Reading the interface of a minibinder for Vibrio molybdenum cofactor guanylyltransferase

The starting design is a 64-residue minibinder that lays its first helix across strands, loops and a helix of its target, molybdenum cofactor guanylyltransferase from Vibrio. Every structure and binding outcome here is computed rather than measured.

Target sequence: MISWVILAGGQASRMGGKDKGLLIYKTRPLIEHSLKPFTQQQFPVFINANRNFGFYSDYAPVIRDLIPGFYGPLAGIHAGLSQLETEWVGFIPCDSPYISEDFVSRMSAEIHKPADILVAYDGNIVQPVFSLWNRRILPQLESFLQNGDRKMKLFLLQCDTRYIDFSDSPSLFINLNTPDELSNNEADQL

Starting binder: SRLTRIFRRNTRMLVKENDALVKRIKEAAEKGDIKTEEEARDMLLDNIEIQPELKEVFIKKLKQ

Predicted complex (target, then binder):
């Protein structure tokens, strides 16, 4: 059994600290695009957010970070692993509007093979926030964070991590990080 | 054993990721998007995640 979490709890420093999930892309909020792969799927879906709770709760149940003063996506991953009850918890960022149902299906199909963490590889880089985590890893994650470590790739290198090859579909992992990227990609869709 | 398999798998992925980065930097230099050797080296070092003593291996690959 798998739950999926859309990570919307980070700071958007390139966007002036704005909440990325609220930004409009192709006439809809960015968070709405990230939910699209789940409309035909039977997985429980959650949003990790630390602000704009009223807005996000209209889309899906909201989970908040549990670790004060934390930086980066590991806080949202920790929140999902701590608060959700499924054996596996999947994560995608809120700023990747091209993620598809096929991505969700391909990742979900890999949970029966031995590993603690499944992470997408796009043909160029490992995509750590496109991942499925077994909840049994939670004590190891908490120890890593208690030692003051914050780098996700450093954590993954210490874990039983399997890399799922998406080099046939690298466009799924395109992020919209700046106002120019939001505008340019809207034009490119025509 | 288990730790050895994990280490080898993670190390193979790091090498694969860094080789792809070197290829992208060389392609950008051929297109004129990167104009100096220093720009190429800085782009590599800003994106490489490997033990510091191994960074020189990939810097040499970039110059080739």
């Amino acid at each position: 059994m798998i739950s999926w979490v859309i990570l919307a709890g980070g700071q958007a420093s390139r966007m002036g600290g704005k909440d990325k999930g609220l930004l409009i892309y192709k006439t809809r909020p960015l968070i709405e695009h990230s939910l699209k792969p789940f409309t035909q799927q039977q997985f429980p879906v959650f949003i990790n957010a630390n602000r704009n709770f009223g807005f996000y709760s209209d889309y899906a149940p909201v989970i908040r970070d549990l670790i004060p003063g934390f930086y980066g996506p590991l806080a949202g991953i920790h929140a999902g692993l701590s608060q959700l009850e499924t054996e596996w918890v999947g994560f995608i960022p809120c700023d990747s509007p091209y993620i598809s149902e096929d991505f969700v299906s391909r990742m979900s199909a890999e949970i029966h093979k031995p590993a603690d963490i499944l992470v997408a590889y796009d043909g160029n880089i490992v995509q750590p926030v496109f991942s499925l985590w077994n909840r049994r890893i939670l004590p190891q994650l908490e120890s890593f964070l208690q030692n003051g470590d914050r780098k996700m790739k450093l954590f993954l290198l210490q874990c039983d991590t399997r890399y799922i090859d998406f080099s046939d579909s690298p466009s799924l992992f395109i992020n919209l990080n700046t106002p120019d990227e939001l505008s340019n990609n809207e034009a490119d869709q025509l | 054993s288990r730790l050895t398999r994990i280490f080898r798998r993670n190390t193979r992925m790091l090498v694969k990721e860094n080789d792809a980065l070197v290829k992208r930097i060389k392609e950008a230099a051929e297109k004129g998007d990167i104009k100096t050797e220093e720009e190429a080296r800085d782009m590599l070092l800003d994106n490489i995640e490997i033990q510091p003593e191994l960074k020189e291996v990939f810097i040499k690959k970039l110059k080739q």

On the binder's first helix, Arg2 and Arg9 form salt bridges with target Asp116 and Asp160, respectively. Binder Met13 rests on a hydrophobic patch of target Tyr121, Val126 and Tyr163, while binder Glu17 pairs with target Lys153. The second helix touches that lysine through Glu49.

What does Arg9→Met/Met13→Lys/Glu49→Asp do to the starting design? This candidate is predicted to bind worse, and has no reliable placement. Methionine cannot keep arginine's salt bridge to target Asp160, and lysine brings charge to the hydrophobic patch, so either swap could be responsible.

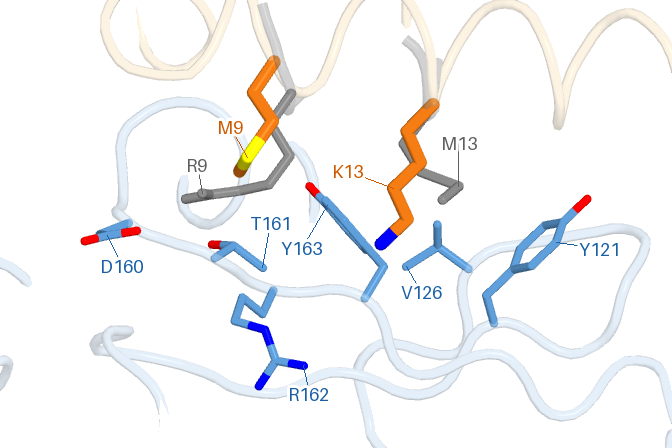
Met13→Lys/Arg9→Met overlaid on the earlier pose near target Tyr121 and Asp160, with old side chains gray, new ones orange and target residues blue. In every panel, a dashed line is a polar contact in that particular model; a bond that most other predictions lack is treated as absent in the text.

How does Asn10→Gly/Arg12→Ala/Asp42→Lys fare? It is predicted to be damaging, leaving the pose uncertain. Glycine gives up asparagine's hydrogen bonds to target Tyr163 and the backbone of Leu157 and Cys159. The other swaps replace residues without steady target contacts, but could matter indirectly.

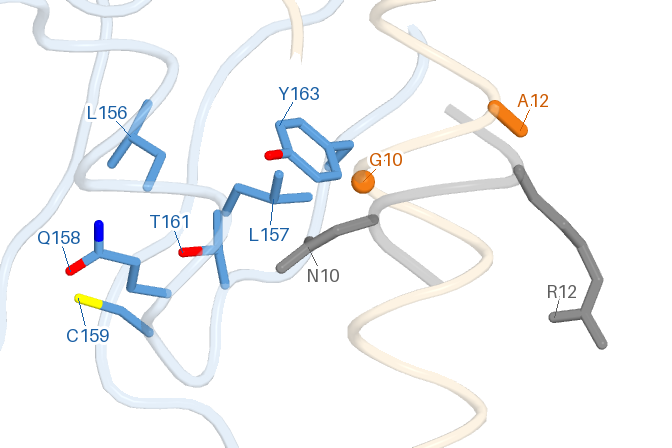
Asn10→Gly/Arg12→Ala with target Leu157, Cys159 and Tyr163.

What follows from Met13→Tyr/Glu17→Arg/Arg24→Met? Predicted binding is worse, with no dependable pose. Originally, binder Glu17 pairs with target Lys153 and hydrogen-bonds to the Val126 backbone. Arginine may repel that lysine, although changes at the hydrophobic patch and at target Asn124, where binder Arg24 rests, could contribute.

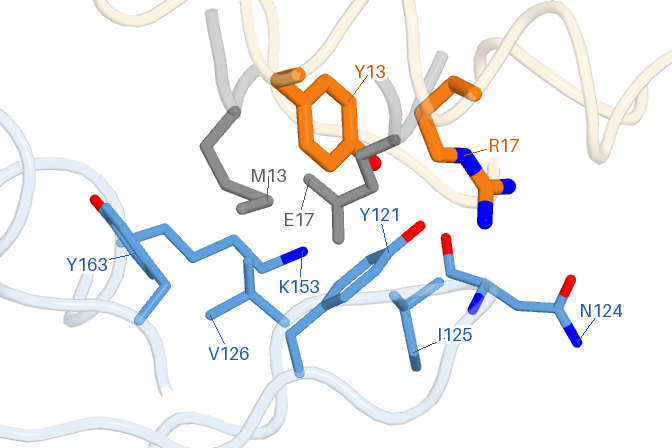
Met13→Tyr/Glu17→Arg on the earlier pose, near target Tyr121, Val126 and Lys153.

And Arg9→Gln/Asn10→Trp/Glu17→Tyr? This candidate is predicted to bind worse and cannot be placed with confidence. It removes the charges that pair with target Asp160 and Lys153, and tryptophan may be too bulky beside target Leu157.

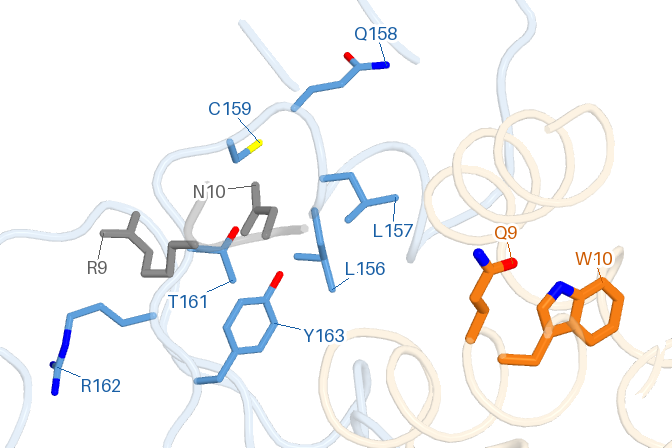
Asn10→Trp/Arg9→Gln on the earlier pose, near target Leu157, Thr161 and Tyr163.

How does Ile6→Val/Glu17→Lys/Ala20→Val compare? The set is predicted to be damaging, and no clear pose emerges. The valines alter side chains that touch target Asp160 and Asn124, but a plausible culprit is the positive charge introduced opposite target Lys153.

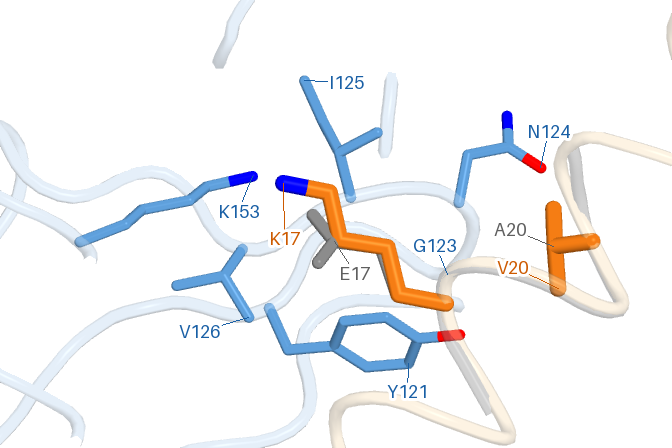
Glu17→Lys/Ala20→Val on the earlier pose, near target Asn124 and Lys153.

What about Met13→Phe/Glu17→Ala/Ala20→Asp? It is predicted to bind worse, with its placement unresolved. Alanine can make neither glutamate's salt bridge nor its hydrogen bond to the target backbone. That suggests a cost to losing Glu17, though the accompanying ring and acid may also fit poorly.

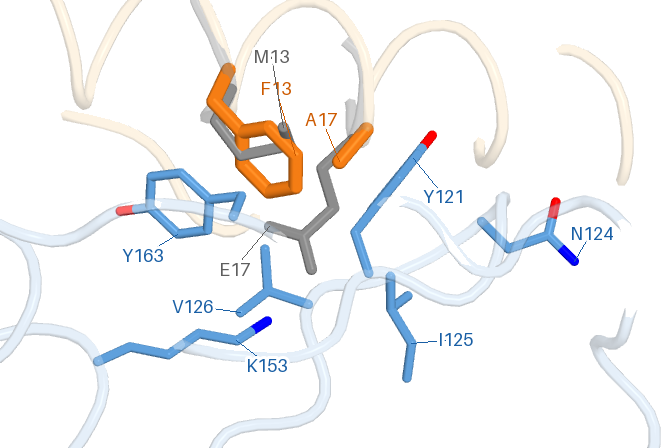
Glu17→Ala/Met13→Phe on the earlier pose, near target Val126, Lys153 and Tyr163.

What happens with Asn10→Gly/Ala20→Ser/Thr36→Ala? This candidate is predicted to bind far better and becomes the current lead. Where alanine only leaned on target Asn124, serine adds hydrogen bonds to its side chain and backbone. Binder Gly10 merely grazes the target, and Ala36 makes no steady contact. Elsewhere, binder Arg9 settles against target Arg162 and Tyr163, and binder Leu21 against target Ile125. Serine is an appealing explanation, since the same glycine appeared in a losing candidate, but no swap is isolated.

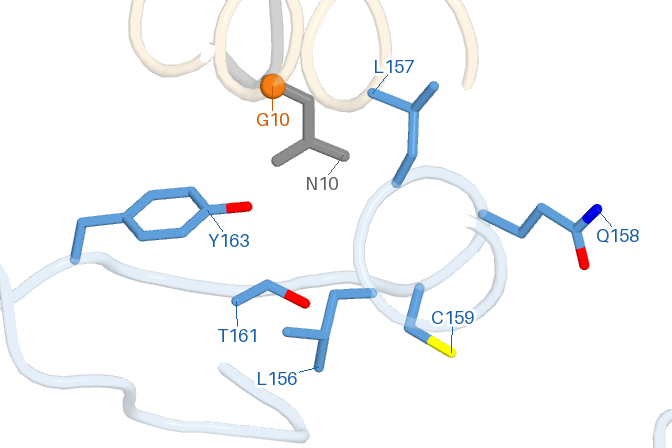
Asn10→Gly with target Leu157, Cys159 and Tyr163.

What does Ile6→Leu/Met13→Lys/Ile50→Leu do to the current lead? Predicted binding is far worse, and the pose becomes unreliable. Lysine again seems ill suited to the hydrophobic patch. The leucines also reshape side chains that touch target Cys159 and Asp160 from the first helix, and Lys153 and Leu154 from the second.

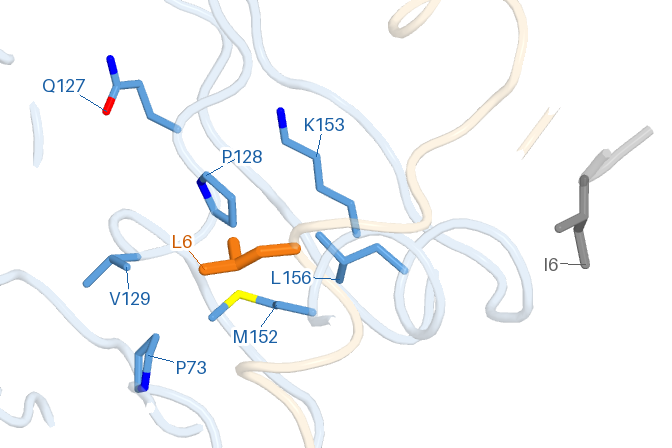
Ile6→Leu on the earlier pose, with target Pro73, Gln127 and Met152.

How does Arg41→Ala fare on its own? It is predicted to be severely damaging, with no trustworthy placement. Binder Arg41, on the second helix, has no lasting target contact, so the contacts do not explain this result.

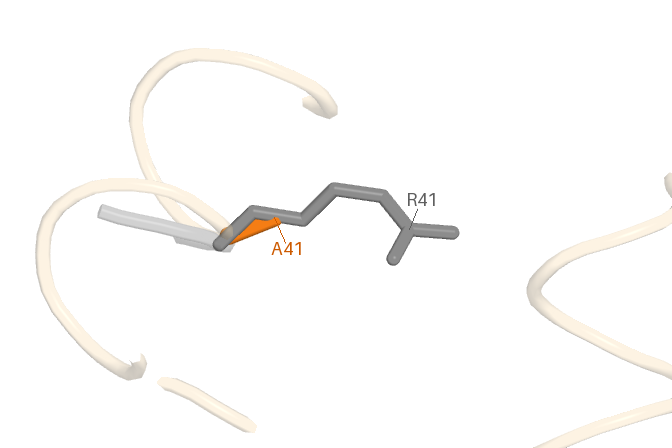
Arg41→Ala on the earlier pose, with no target residue close enough to draw.

What comes of Ile6→Leu/Ser20→Glu/Glu49→Lys? The candidate is predicted to bind worse. Binder Glu20 lies against target Asn124 and Ile125 without serine's hydrogen bonds, and Lys49 forfeits glutamate's salt bridge to target Lys151. Binder Leu6 still touches target Asp160 but no longer Cys159, and packing against target Arg162 and Val126 also diminishes. The lost polar pairings probably contribute.

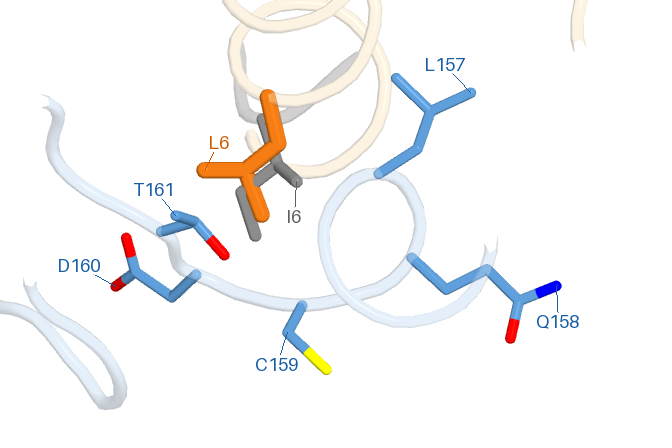
Ile6→Leu with target Cys159 and Asp160.

And Thr4→Asp/Met13→Ile/Lys16→Leu? Together these swaps are predicted to be advantageous, and all pass into the current lead. Binder Ile13 keeps methionine's contacts across the hydrophobic patch, while Leu16 nestles against target Tyr121, which lysine only brushed. Binder Asp4 has no steady target partner. Better coverage of the aromatic ring may explain the gain.

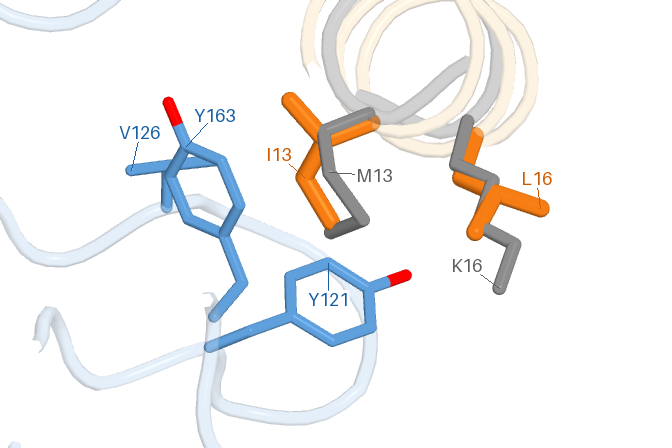
Met13→Ile/Lys16→Leu with target Tyr121, Val126 and Tyr163.

How does Arg2→Pro/Ile6→Val/Asn47→Asp compare? It is predicted to bind far worse and lacks a convincing pose. In the current lead, binder Arg2 pairs with target Asp160, Ile6 rests on target Cys159 and Asp160, and Asn47 hydrogen-bonds to target Lys153. Proline cannot form that salt bridge and valine has less reach, which may loosen this end of the first helix.

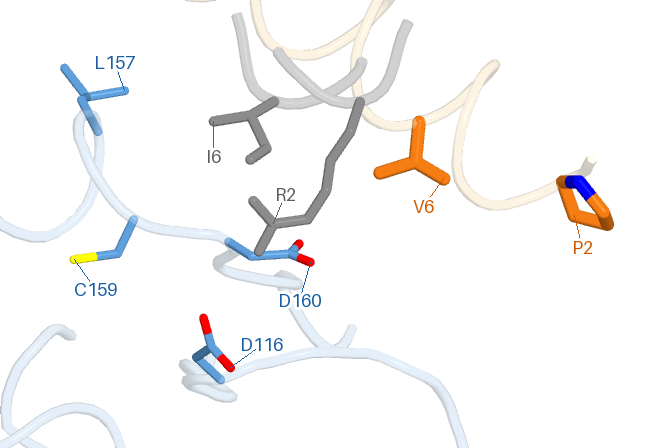
Ile6→Val/Arg2→Pro on the earlier pose, near target Asp116, Cys159 and Asp160.

What does Ile50→Asp do alone? It is predicted to be highly damaging, with the binder's position left uncertain. Isoleucine lies against target Lys153 and Leu154. Although an acid might seem suited to a neighboring lysine, this site apparently needs nonpolar packing, which lysine's long hydrocarbon stem can support.

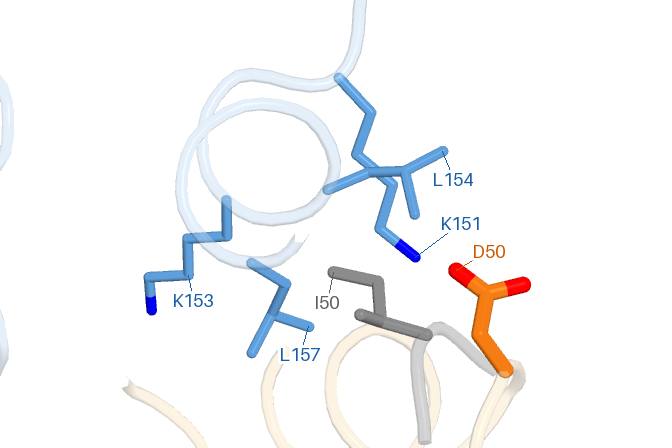
Ile50→Asp with target Lys151, Lys153 and Leu154.

What about Lys55→Thr? This candidate is predicted to bind better and becomes the current lead. Neither side chain steadily touches the target, yet salt bridges appear from binder Arg5 to target Asp160 and from binder Glu53 to target Lys151, and binder Ile6 reaches target Gln158. The effect seems indirect, perhaps a shift in how the helices sit.

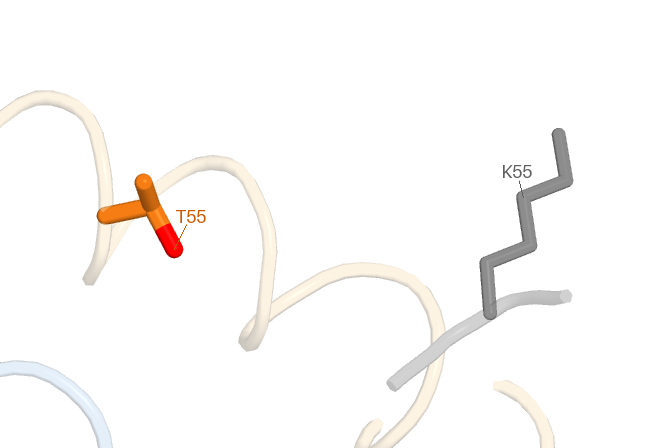
Lys55→Thr with the old binder overlaid on the new pose and no target residue close enough to draw.

What follows from Gly10→Leu/Ser20→Tyr/Lys61→Ser? Predicted binding is far worse. Leucine fits against target Leu157, which glycine hardly reached, and tyrosine against Asn124 and Ile125. However, the hydrogen bonds from binder Ser20 to target Asn124 and from binder Lys61 to the target Gln158 backbone disappear, as does binder Glu53's salt bridge. Added packing apparently cannot repay these losses.

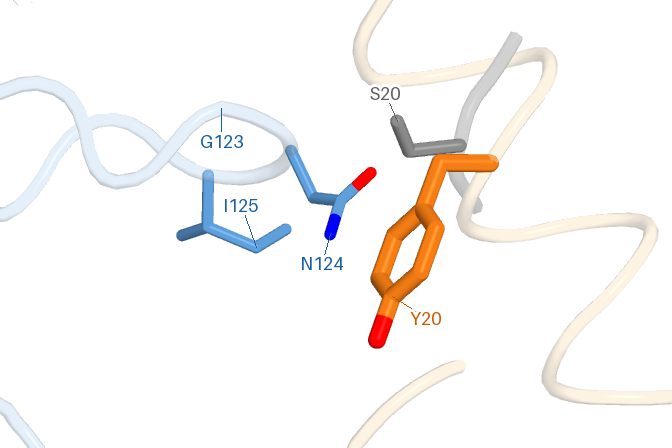
Ser20→Tyr with target Gly123, Asn124 and Ile125.

How does Ile13→Ala/Ile50→Thr/Glu53→Val fare? It is predicted to bind worse. Alanine retains only Tyr163 of the target's hydrophobic patch, and binder Ser20 loses its bond to the target Asn124 side chain. Target Lys151 trades salt bridges with binder Glu49 and Glu53 for one with Asp46 and a hydrogen bond from Thr50. Thinner hydrophobic packing may outweigh those new pairings.

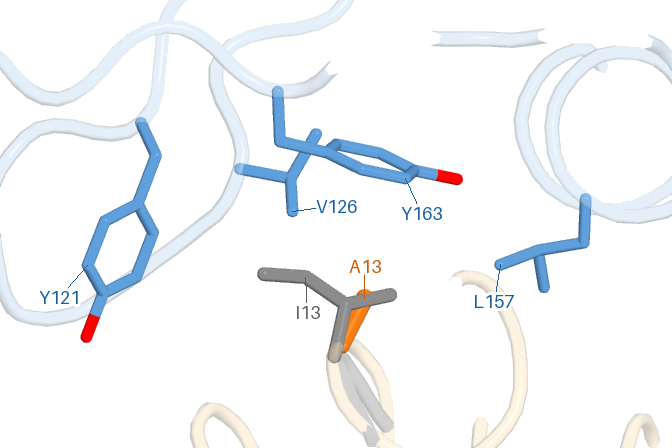
Ile13→Ala with target Tyr121, Val126 and Tyr163.

The best design carries Thr4→Asp/Asn10→Gly/Met13→Ile/Lys16→Leu/Ala20→Ser/Thr36→Ala/Lys55→Thr. It has a confidently modelled interface and is predicted to bind far better than the start.

Final binder: SRLDRIFRRGTRILVLENDSLVKRIKEAAEKGDIKAEEEARDMLLDNIEIQPELTEVFIKKLKQ

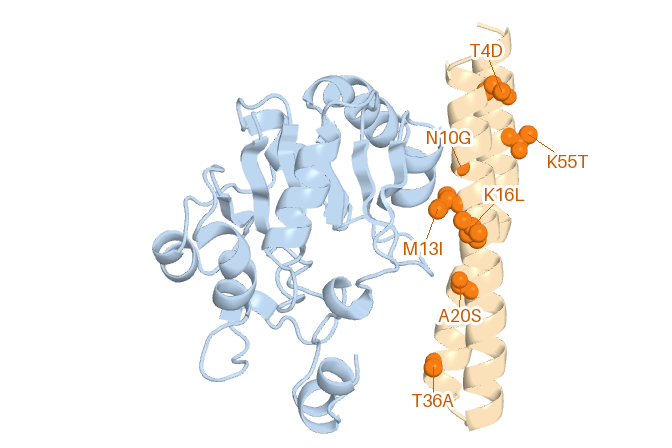
The final complex, with the target pale blue, the binder pale orange and side chains that differ from the start as orange spheres.

Along the binder's first helix, the predictions favor arginines at 2, 5 and 9 around target Asp160, aliphatic side chains at 13 and 16 over the hydrophobic patch, glutamate at 17 facing target Lys153, and a small hydrogen-bonding residue at 20 beside target Asn124. Along the second, they favor a nonpolar residue at 50, acids at 49 and 53 near target Lys151, and, for less evident reasons, Arg41 and Thr55.

They argue against lysine or alanine at binder position 13, replacing Glu17, bulk at 10 or 20, and aspartate at 50. Only positions 41, 50 and 55 are tested alone, so the other preferences are inferred from combined swaps and modelled contacts.